# An antibody Fv against a bacterial cupin domain

The starting design is an antibody Fv that lays its CDR-H3 loop along a strand of the target, a bacterial quercetin 2,3-dioxygenase C-terminal cupin domain-containing protein. All structures and outcomes here are computed, and none has been confirmed by experiment.

Target sequence: MRLLGSRDGRDGSISIHQDVNLYTAVLQEGETVSHALADKRVAWLQVVRGAVHLNDQMLTAGDGAAIAQESQITLQGASNDSEVLLFNMAA

Starting design: VH: EVQLVESGGGVVQPGRSLRLSCAASGFDFSYASMHWVRQAPGKGLEWVAVIRGLTDRKYYADSVKGRFTISRDNSKSTLYLQMNNLRAEDTAVYYCARLPGYYAIFKNGKSVQNDYWGQGTLVTVSS VL: QSVLTQPPSVSAAPGQKVTISCSGSSSNIGRLFVSWYQQLPGTAPKLLIYDNNNRASGIPDRFSGSKSGTSATLGITGLQTGDEADYYCGTADVSLNGYVFGGGTKLTVL

Computed backbone of the complex, before any changes:
């Protein structure tokens, strides 16, 4: 996933004045991406367009998920050009 | 409408085997994590096993490991529990259930209920 | 023994309020989403509360849920005789890779 925003503006991301790292991905059908979720962090996944599988759950555009503590978040595209945002936040 | 209908319960002797089935409808069965939960007479709920959606990873309660096998047939939308070497303490009503995992799902900004149960099927293990 | 701890019984008069506690750990309630179930005699469990504090479809607003730390609470106000039932908390557990329940609480409406 690509970093779009962070607290310190690192790696070309936009500076966000909260403890949040904002990521994006665009997935083709069947394509997978993984994101490591460190201890004491939580995530919000937002589907912008298309559809993705979040492990065993399918989400479509407009849907989201609150992700409790899990060491790795795995997404798989369920349609072409599926776009998501992931907010990695302090717990 | 989500429906879960268990069958295959009955009276069996200790050491014998029994296979439970759960017919599912009203949701995309292959993506769902499916569970068996049991309740002995006069006792509380006890989780038995899960088969995870997509991956078919299987996990069991310690009390049934090595004796029970959870499986499914996605083409028939049917969940199974193969119970081998049955014991008196396995006597219970067995429920097929779709239970929440590690995520809370939101559609149109609202949390979505993802917790559904069948009516149960009675298994009696008796001499 | 149940993984989640509930009081074995609670009671209150019609119209009063009762709370039912559920105590767990960081591998379940502390990290994950809590459900509450009502079980009337001879029936399957019925979902009351999911995702800590959301009422299931058709559940009146006198039922409520909350979570703090590794503990969860079911609240019932305006008690009715039809509320006499067993109540269970449940949640996933990351250490067991499965689901866990409380031991159940019998509610008596006197």
């Amino acid at each position: 996933m690509r970093l779009l925003g962070s607290r310190d503006g690192r790696d070309g991301s936009i500076s966000i004045h909260q403890d949040v790292n904002l990521y994006t991905a665009v997935l083709q059908e069947g394509e997978t991406v993984s994101h490591a979720l460190a201890d004491k962090r939580v995530a919000w996944l937002q589907v912008v367009r298309g559809a993705v599988h979040l492990n065993d759950q399918m989400l479509t555009a407009g849907d989201g998920a609150a992700i409790a503590q899990e060491s790795q978040i795995t997404l798989q595209g369920a349609s072409n050009d599926s776009e998501v945002l992931l907010f990695n936040m302090a717990a | 409408e989500v429906q879960l209908v268990e069958s295959g319960g009955g009276v069996v002797q200790p050491g014998r085997s029994l296979r439970l089935s759960c017919a599912a409808s009203g949701f995309d069965f292959s993506y769902a994590s499916m569970h068996w939960v049991r309740q002995a007479p006069g006792k509380g709920l006890e989780w038995v096993a899960v088969i995870r959606g997509l991956t078919d990873r299987k996990y069991y309660a310690d009390s049934v490991k090595g004796r029970f096998t959870i499986s499914r047939d996605n083409s028939k939308s049917t969940l199974y529990l193969q119970m081998n070497n049955l014991r008196a303490e396995d006597t219970a009503v067995y429920y097929c259930a779709r239970l929440p995992g590690y995520y809370a799902i939101f559609k149109n900004g609202k949390s979505v209920q993802n917790d559904y149960w069948g009516q149960g099927t009675l298994v009696t293990v008796s001499s | 023994q149940s993984v989640l701890t509930q009081p074995p019984s609670v009671s209150a008069a019609p119209g009063q309020k009762v709370t039912i506690s559920c105590s767990g750990s960081s591998s379940n309630i502390g990290r994950l989403f809590v459900s509450w179930y009502q079980q009337l005699p001879g029936t399957a469990p019925k979902l009351l509360i999911y995702d800590n504090n959301n009422r299931a479809s058709g559940i009146p607003d006198r039922f409520s849920g909350s979570k703090s730390g590794t503990s969860a609470t079911l609240g019932i106000t305006g008690l009715q005789t039809g509320d006499e039932a067993d109540y269970y908390c449940g949640t996933a557990d990351v250490s067991l890779n499965g689901y866990v329940f409380g031991g159940g609480t019998k509610l008596t409406v006197l």

Binder residues are marked VH or VL and numbered sequentially along each chain; unmarked residues are the target's. VH Tyr102, VH Ala104 and VH Phe106 form backbone hydrogen bonds with Ala68, Ala66 and Gly64, respectively. CDR-H1 flanks this pairing near His53 and Asp56, and CDR-L1 near Ala68 and Gln69. Each variant is compared with its parent, the best design so far.

## CDR-H3 and its flanking loops

VH Tyr102 leans on Glu70, and VL Phe33 covers Ala66 and Ala68. Would VH Y102F with VL F33K strengthen the grip?

Prediction: No, it weakens the grip. VH Phe102 keeps the tyrosine's contacts, but VL Lys33 finds no lasting partner. Uncovering the nonpolar alanines probably outweighs the contacts gained elsewhere.

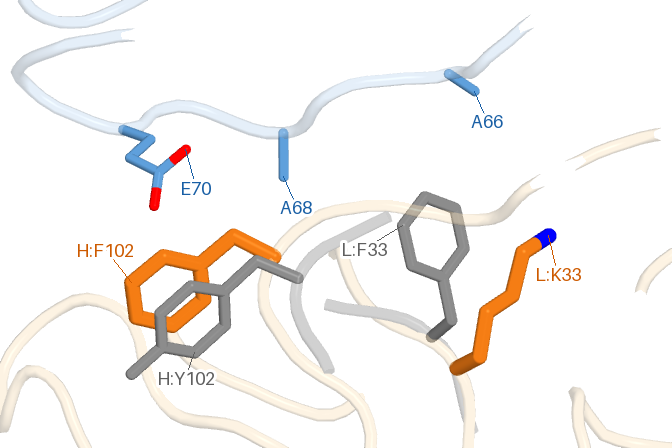
VH Y102F and VL F33K near Ala66, Ala68 and Glu70, with old side chains gray, new ones orange and target residues blue. Each close-up shows one of several predicted models, with close polar atoms joined by dashes; the text counts only contacts that most of the models share.

VH Tyr103 nestles against Leu54, Asn55 and Ile67, while VH Ile105 meets Gln57 and Leu59. Would VH Y103G with VH I105M bind any differently from the parent?

Prediction: Yes, far more weakly. No reliable bound arrangement emerges. Removing the ring plausibly empties a hydrophobic patch, though the methionine may share the blame.

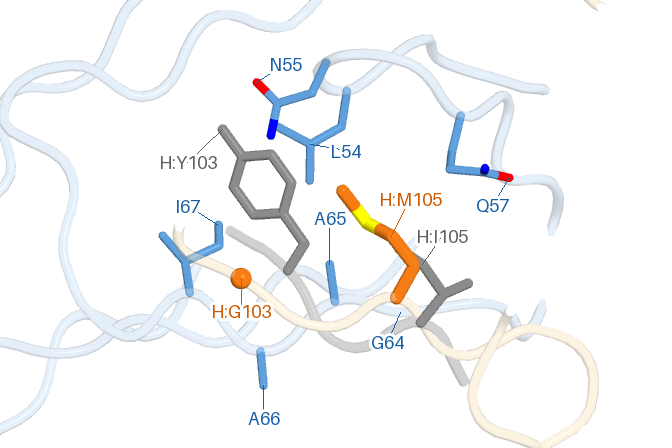
VH Y103G and VH I105M beside Leu54, Asn55, Gln57 and Ile67.

VH Tyr31 hydrogen-bonds to His53, and VH Ala32 grazes Asp56. How is binding affected by VH Y31R with VH A32K?

Prediction: It isn't, really. The arginine bonds to Gln76 and the Asn55 backbone, and the lysine forms a salt bridge with Asp56. These gains may simply offset the lost His53 contact.

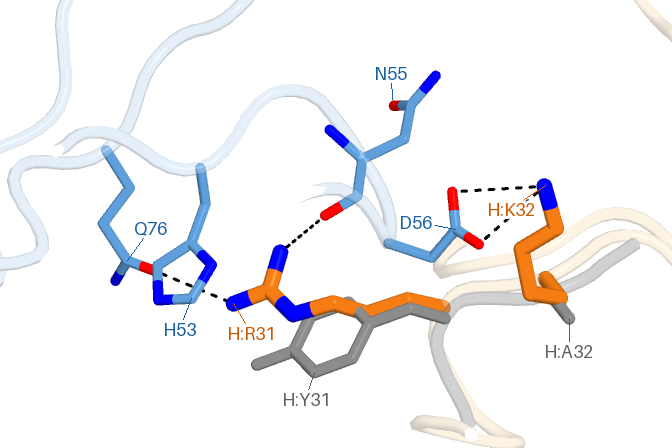
VH Y31R and VH A32K near His53, Asn55, Asp56 and Gln76, with the old binder overlaid on the new pose.

VH Tyr102 rests against Glu70, while VH Asn108 skims Gly62 and Asp63. Would VH Y102G with VH N108S tighten the hold?

Prediction: Yes, it strengthens binding, and this variant becomes the parent. VH Gly102 stays paired with Ala68 and adds a backbone hydrogen bond to Glu70; the serine only brushes Asp63. Glycine may let the loop settle closer, though neither mutation is tested alone.

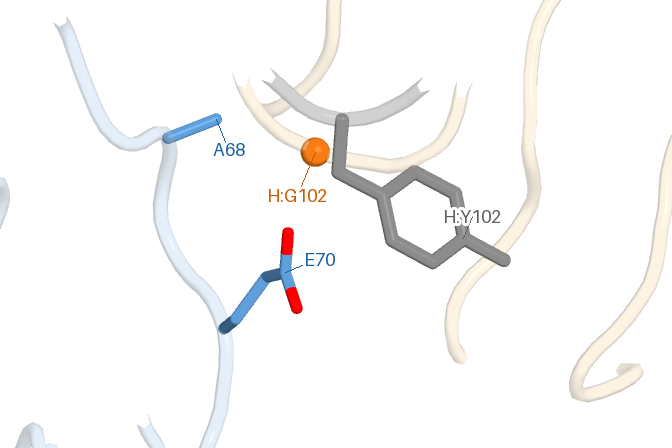
VH Y102G beside Ala68 and Glu70.

VH Ala104 pairs with Ala66, VL Arg31 contacts Asp39 and Gln69, and VL Leu32 grazes Ala68 and Gln69. Would VH A104I, VL R31K and VL L32Q change how the Fv binds?

Prediction: Yes, it binds far more weakly. The contacts persist and do not explain the drop. Branched isoleucine might crowd the paired backbones.

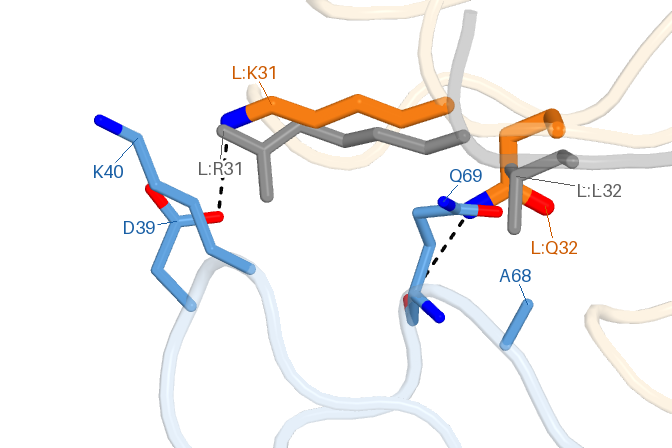
VL R31K and VL L32Q near Asp39, Lys40, Ala68 and Gln69.

VH Ile105 lies against Gln57 and Leu59, and VH Asn114 just reaches Gln57. How do VH I105L and VH N114Y affect binding?

Prediction: Very negatively. The Fv can no longer be placed with confidence. Leucine's different branching or tyrosine's bulk could disturb the fit around Gln57.

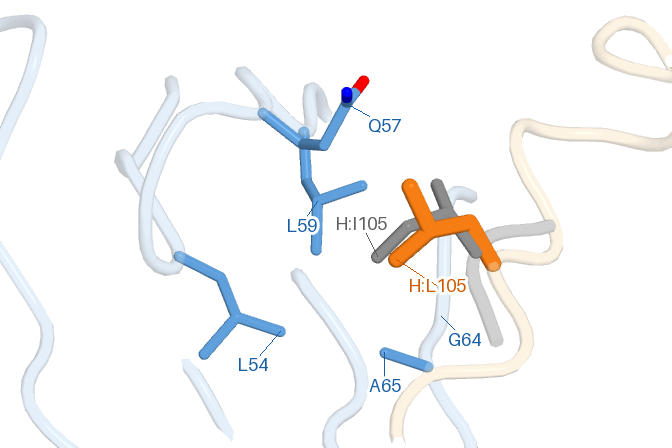
VH I105L among Leu54, Gln57, Leu59 and Ala65.

VH Tyr31 contacts His53, Gln76 and the Asp56 backbone, while VH Gly101 skims Glu70. Would VH Y31H with VH G101K strengthen the grip?

Prediction: Yes, and both mutations carry forward. VH His31 settles against Asn55 and Asp56, where a smaller ring may fit better. The explanation is incomplete, since VH Lys101 has no steady partner and VH Lys107 loses its salt bridge to Asp63.

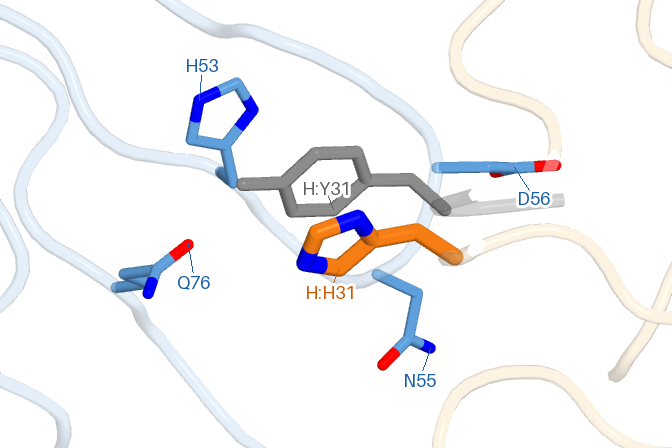
VH Y31H near His53, Asn55, Asp56 and Gln76.

## Side chains along the paired strand

VH Tyr103 covers Leu54, Asn55 and Ile67, and VH Val112 brushes Gln57. Would VH Y103E with VH V112T bind differently from the parent?

Prediction: Yes, much more weakly. The glutamate touches Leu54 and hydrogen-bonds to Asn55 but gives up Ile67, and the threonine makes no lasting contact. A charge probably suits this largely nonpolar patch poorly.

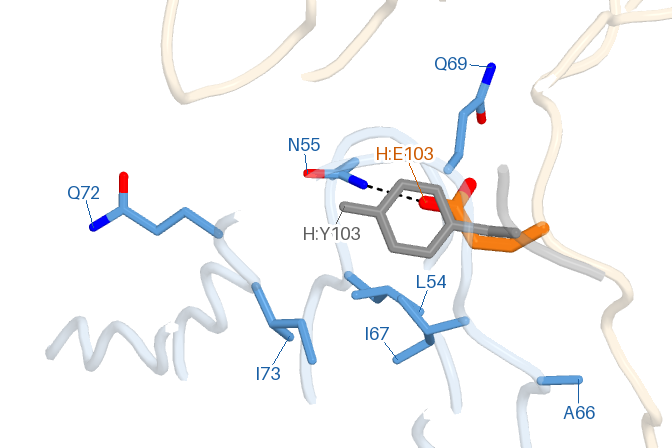
VH Y103E beside Leu54, Asn55 and Ile67.

VH Phe106 leans on Trp44, while VH Lys107 touches Asp63 and bonds to the Met58 backbone. How is binding affected by VH F106M with VH K107H?

Prediction: Negatively. Methionine retains the Trp44 contact and Gly64 pairing, and histidine trades the Met58 bond for one to Asp63. A flexible side chain may match tryptophan less well than a flat ring does.

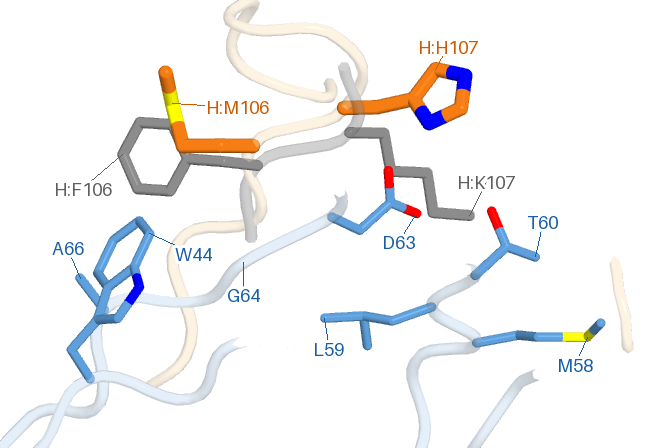
VH F106M and VH K107H near Trp44, Met58, Asp63 and Gly64.

VH Ala104 and VH Ser108 bond through their backbones to Ala66 and Asp63, respectively. Would VH A104K with VH S108N improve the hold?

Prediction: No, it loosens it. The Ala66 pairing survives, but the asparagine only grazes Asp63. That lost bond may matter, or lysine may be too long for alanine's place.

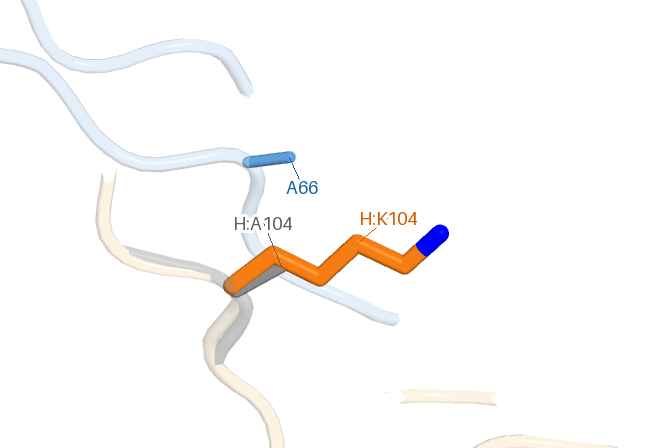
VH A104K opposite Ala66.

VH Phe106 meets Trp44, and the VH Ser108 backbone bonds to Asp63. Would VH F106Y with VH S108I make any difference?

Prediction: Yes, binding is weaker. Both positions keep their contacts, leaving the cause unclear. The added hydroxyl might be awkward to bury beside Trp44.

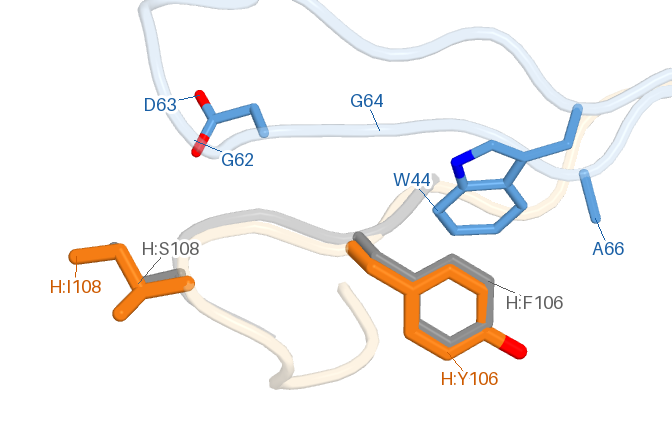
VH F106Y and VH S108I near Trp44, Asp63 and Gly64.

VH Tyr103 spans Leu54, Asn55 and Ile67, while VH Lys107 reaches Met58 and Asp63. How does binding respond to VH Y103W with VH K107R?

Prediction: It weakens. Arginine keeps lysine's contacts and adds a salt bridge to Asp63, but tryptophan misses Ile67. The larger ring probably fits this patch less snugly.

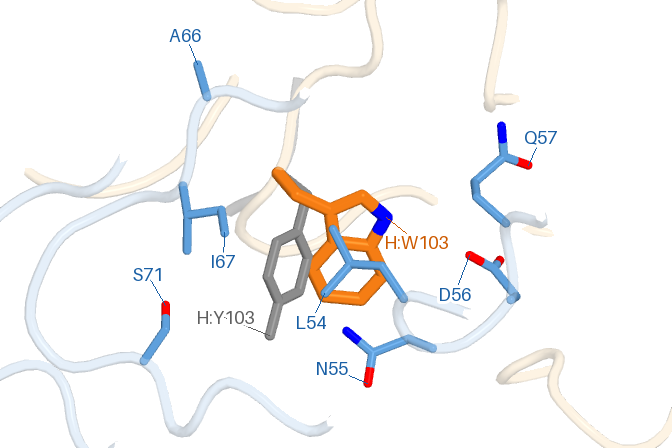
VH Y103W beside Leu54, Asn55 and Ile67.

## Around Asp56, Gln57 and Gln69

VH Arg98 forms a salt bridge with Asp56, and VL Phe33 rests on Ala68. Would VH R98Y with VL F33L strengthen the grip?

Prediction: No, it weakens it greatly. Tyrosine hydrogen-bonds to Asp56 and Gln57 but cannot pair charges, and leucine loses steady contact with the target. Either loss could be responsible.

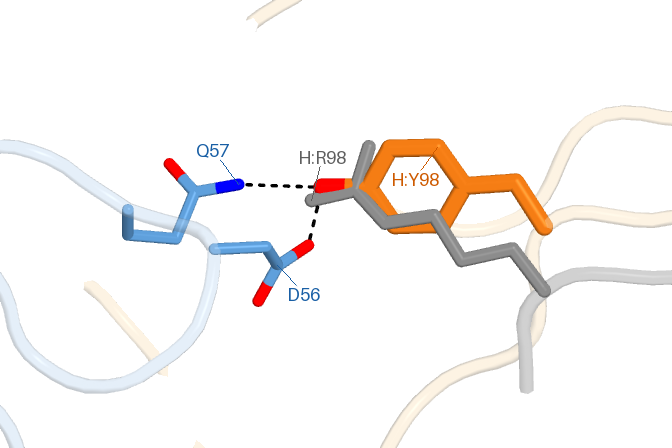
VH R98Y facing Asp56 and Gln57.

VH Tyr103 sits against Leu54, Asn55 and Ile67, and VH Ile105 against Gln57. Would VH Y103W with VH I105P bind any differently?

Prediction: Yes, more weakly. Tryptophan again misses Ile67, which supports the idea of a poorer fit. Proline still touches Gln57, although its rigid backbone may strain the strand.

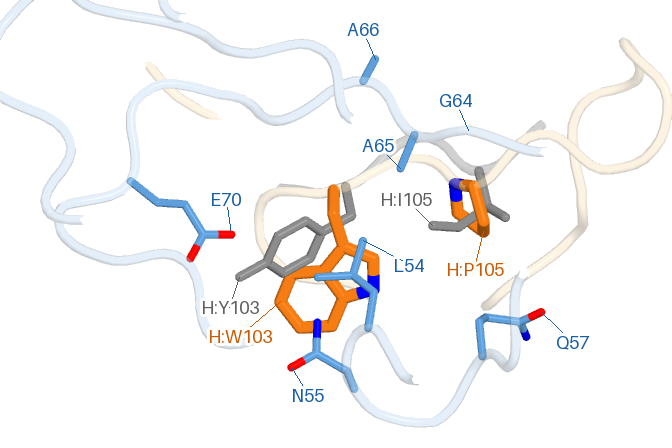
VH Y103W and VH I105P near Leu54, Asn55 and Gln57.

VH Arg98 pairs with Asp56, VH Ile105 touches Gln57, and VL Phe33 covers Ala68. How is binding affected by VH R98G, VH I105F and VL F33I?

Prediction: Very negatively. VH Phe105 spreads across Leu54, Gln57, Leu59 and Ala65, but the other mutated positions disengage. Broader packing apparently cannot make up for the salt bridge and the VL ring.

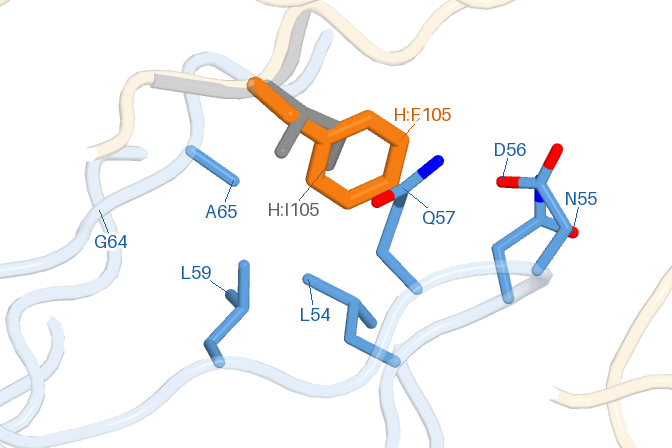
VH I105F among Leu54, Gln57, Leu59 and Ala65.

VH Asp28 skims His53 and Asp56; VH Tyr103 covers Leu54, Asn55 and Ile67; VL Arg31 pairs with Asp39 and touches Gln69. Would VH D28S, VH Y103I and VL R31V tighten the hold?

Prediction: Yes, binding strengthens, and this variant becomes the parent. The serine lies against Asp56, the isoleucine against Ile67 and Glu70, and the valine against Gln69, which VH Lys101 and VL Leu32 now also engage. Removing a negative charge near Asp56 may help outweigh the lost Asp39 salt bridge.

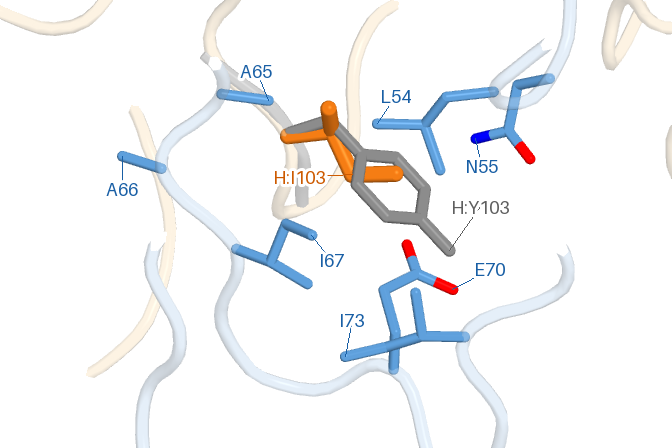
VH Y103I near Leu54, Asn55, Ile67 and Glu70.

VH Ile103 touches Ile67 and Glu70, the VH Ser108 backbone bonds to Asp63, and VL Ala92 has no regular target partner. Would VH I103Y, VH S108N and VL A92W alter binding?

Prediction: Yes, it is stronger, and all three carry forward. Tyrosine regains Leu54 and Asn55 while keeping Ile67 and Glu70, and asparagine retains the Asp63 bond. Fuller coverage is a likely reason, though VL Trp92, without steady target contact, could act indirectly.

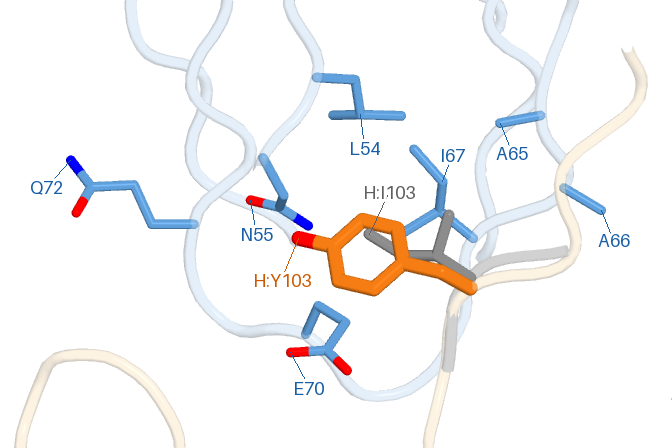
VH I103Y beside Leu54, Asn55, Ile67 and Glu70.

VH Arg98 bridges to Asp56, while the backbones of VH Ala104 and VH Asn108 bond to Ala66 and Asp63. How do VH R98M, VH A104F and VH N108G affect binding?

Prediction: Very negatively. The modelled complex is too uncertain to assign contacts. Losing the charge and crowding the strand are both plausible causes.

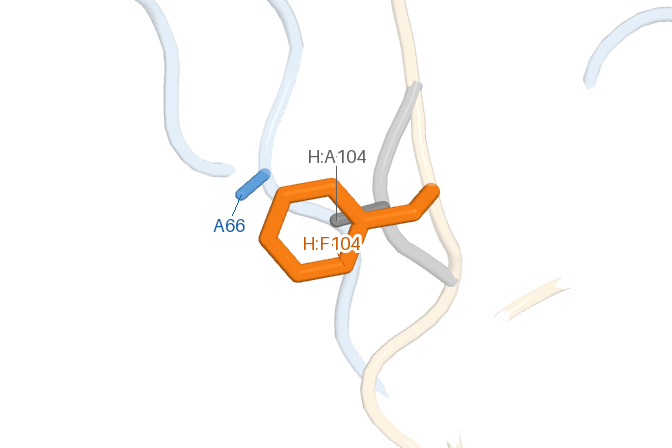
VH A104F opposite Ala66.

## The whole interface

The best design carries VH D28S, Y31H, G101K and Y102G, plus VL R31V and A92W. Its interface is modelled with confidence, and it is predicted to bind far better than the starting design.

Final sequence: VH: EVQLVESGGGVVQPGRSLRLSCAASGFSFSHASMHWVRQAPGKGLEWVAVIRGLTDRKYYADSVKGRFTISRDNSKSTLYLQMNNLRAEDTAVYYCARLPKGYAIFKNGKSVQNDYWGQGTLVTVSS VL: QSVLTQPPSVSAAPGQKVTISCSGSSSNIGVLFVSWYQQLPGTAPKLLIYDNNNRASGIPDRFSGSKSGTSATLGITGLQTGDEADYYCGTWDVSLNGYVFGGGTKLTVL

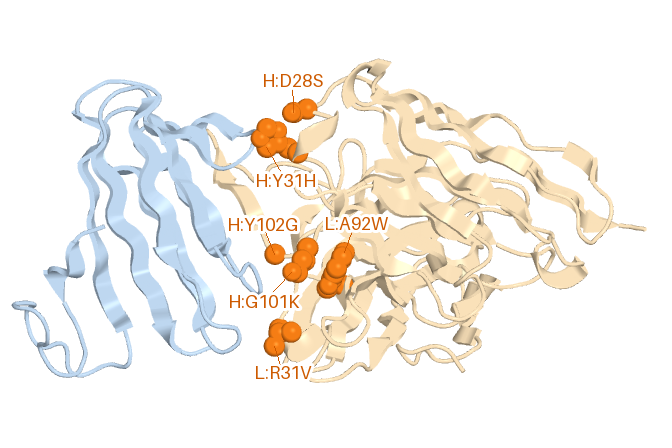
The final complex, with the target pale blue, the binder pale orange and side chains that differ from the start as orange spheres.

What does this target want from a binder? The predictions favor a CDR-H3 backbone paired with Gly64, Ala66 and Ala68, with small residues at VH Gly102 and VH Ala104. VH position 103 does best with an uncharged side chain that reaches Ile67, and tyrosine also covers Leu54 and Asn55. VH Ile105 against Gln57, VH Phe106 against Trp44 and VH Lys107 near Met58 and Asp63 complete the strand.

On the flanks, the predictions favor positive VH Arg98 opposite Asp56, with serine and histidine nearby in CDR-H1. They also favor aromatic VL Phe33 over the target's alanines and nonpolar VL side chains around Gln69.

They disfavor enlarging VH Ala104, replacing VH Arg98, VH Ile105, VH Phe106 or VL Phe33, and putting glycine, glutamate or tryptophan at VH position 103. Because every variant combines mutations, each of these single-position preferences remains an inference.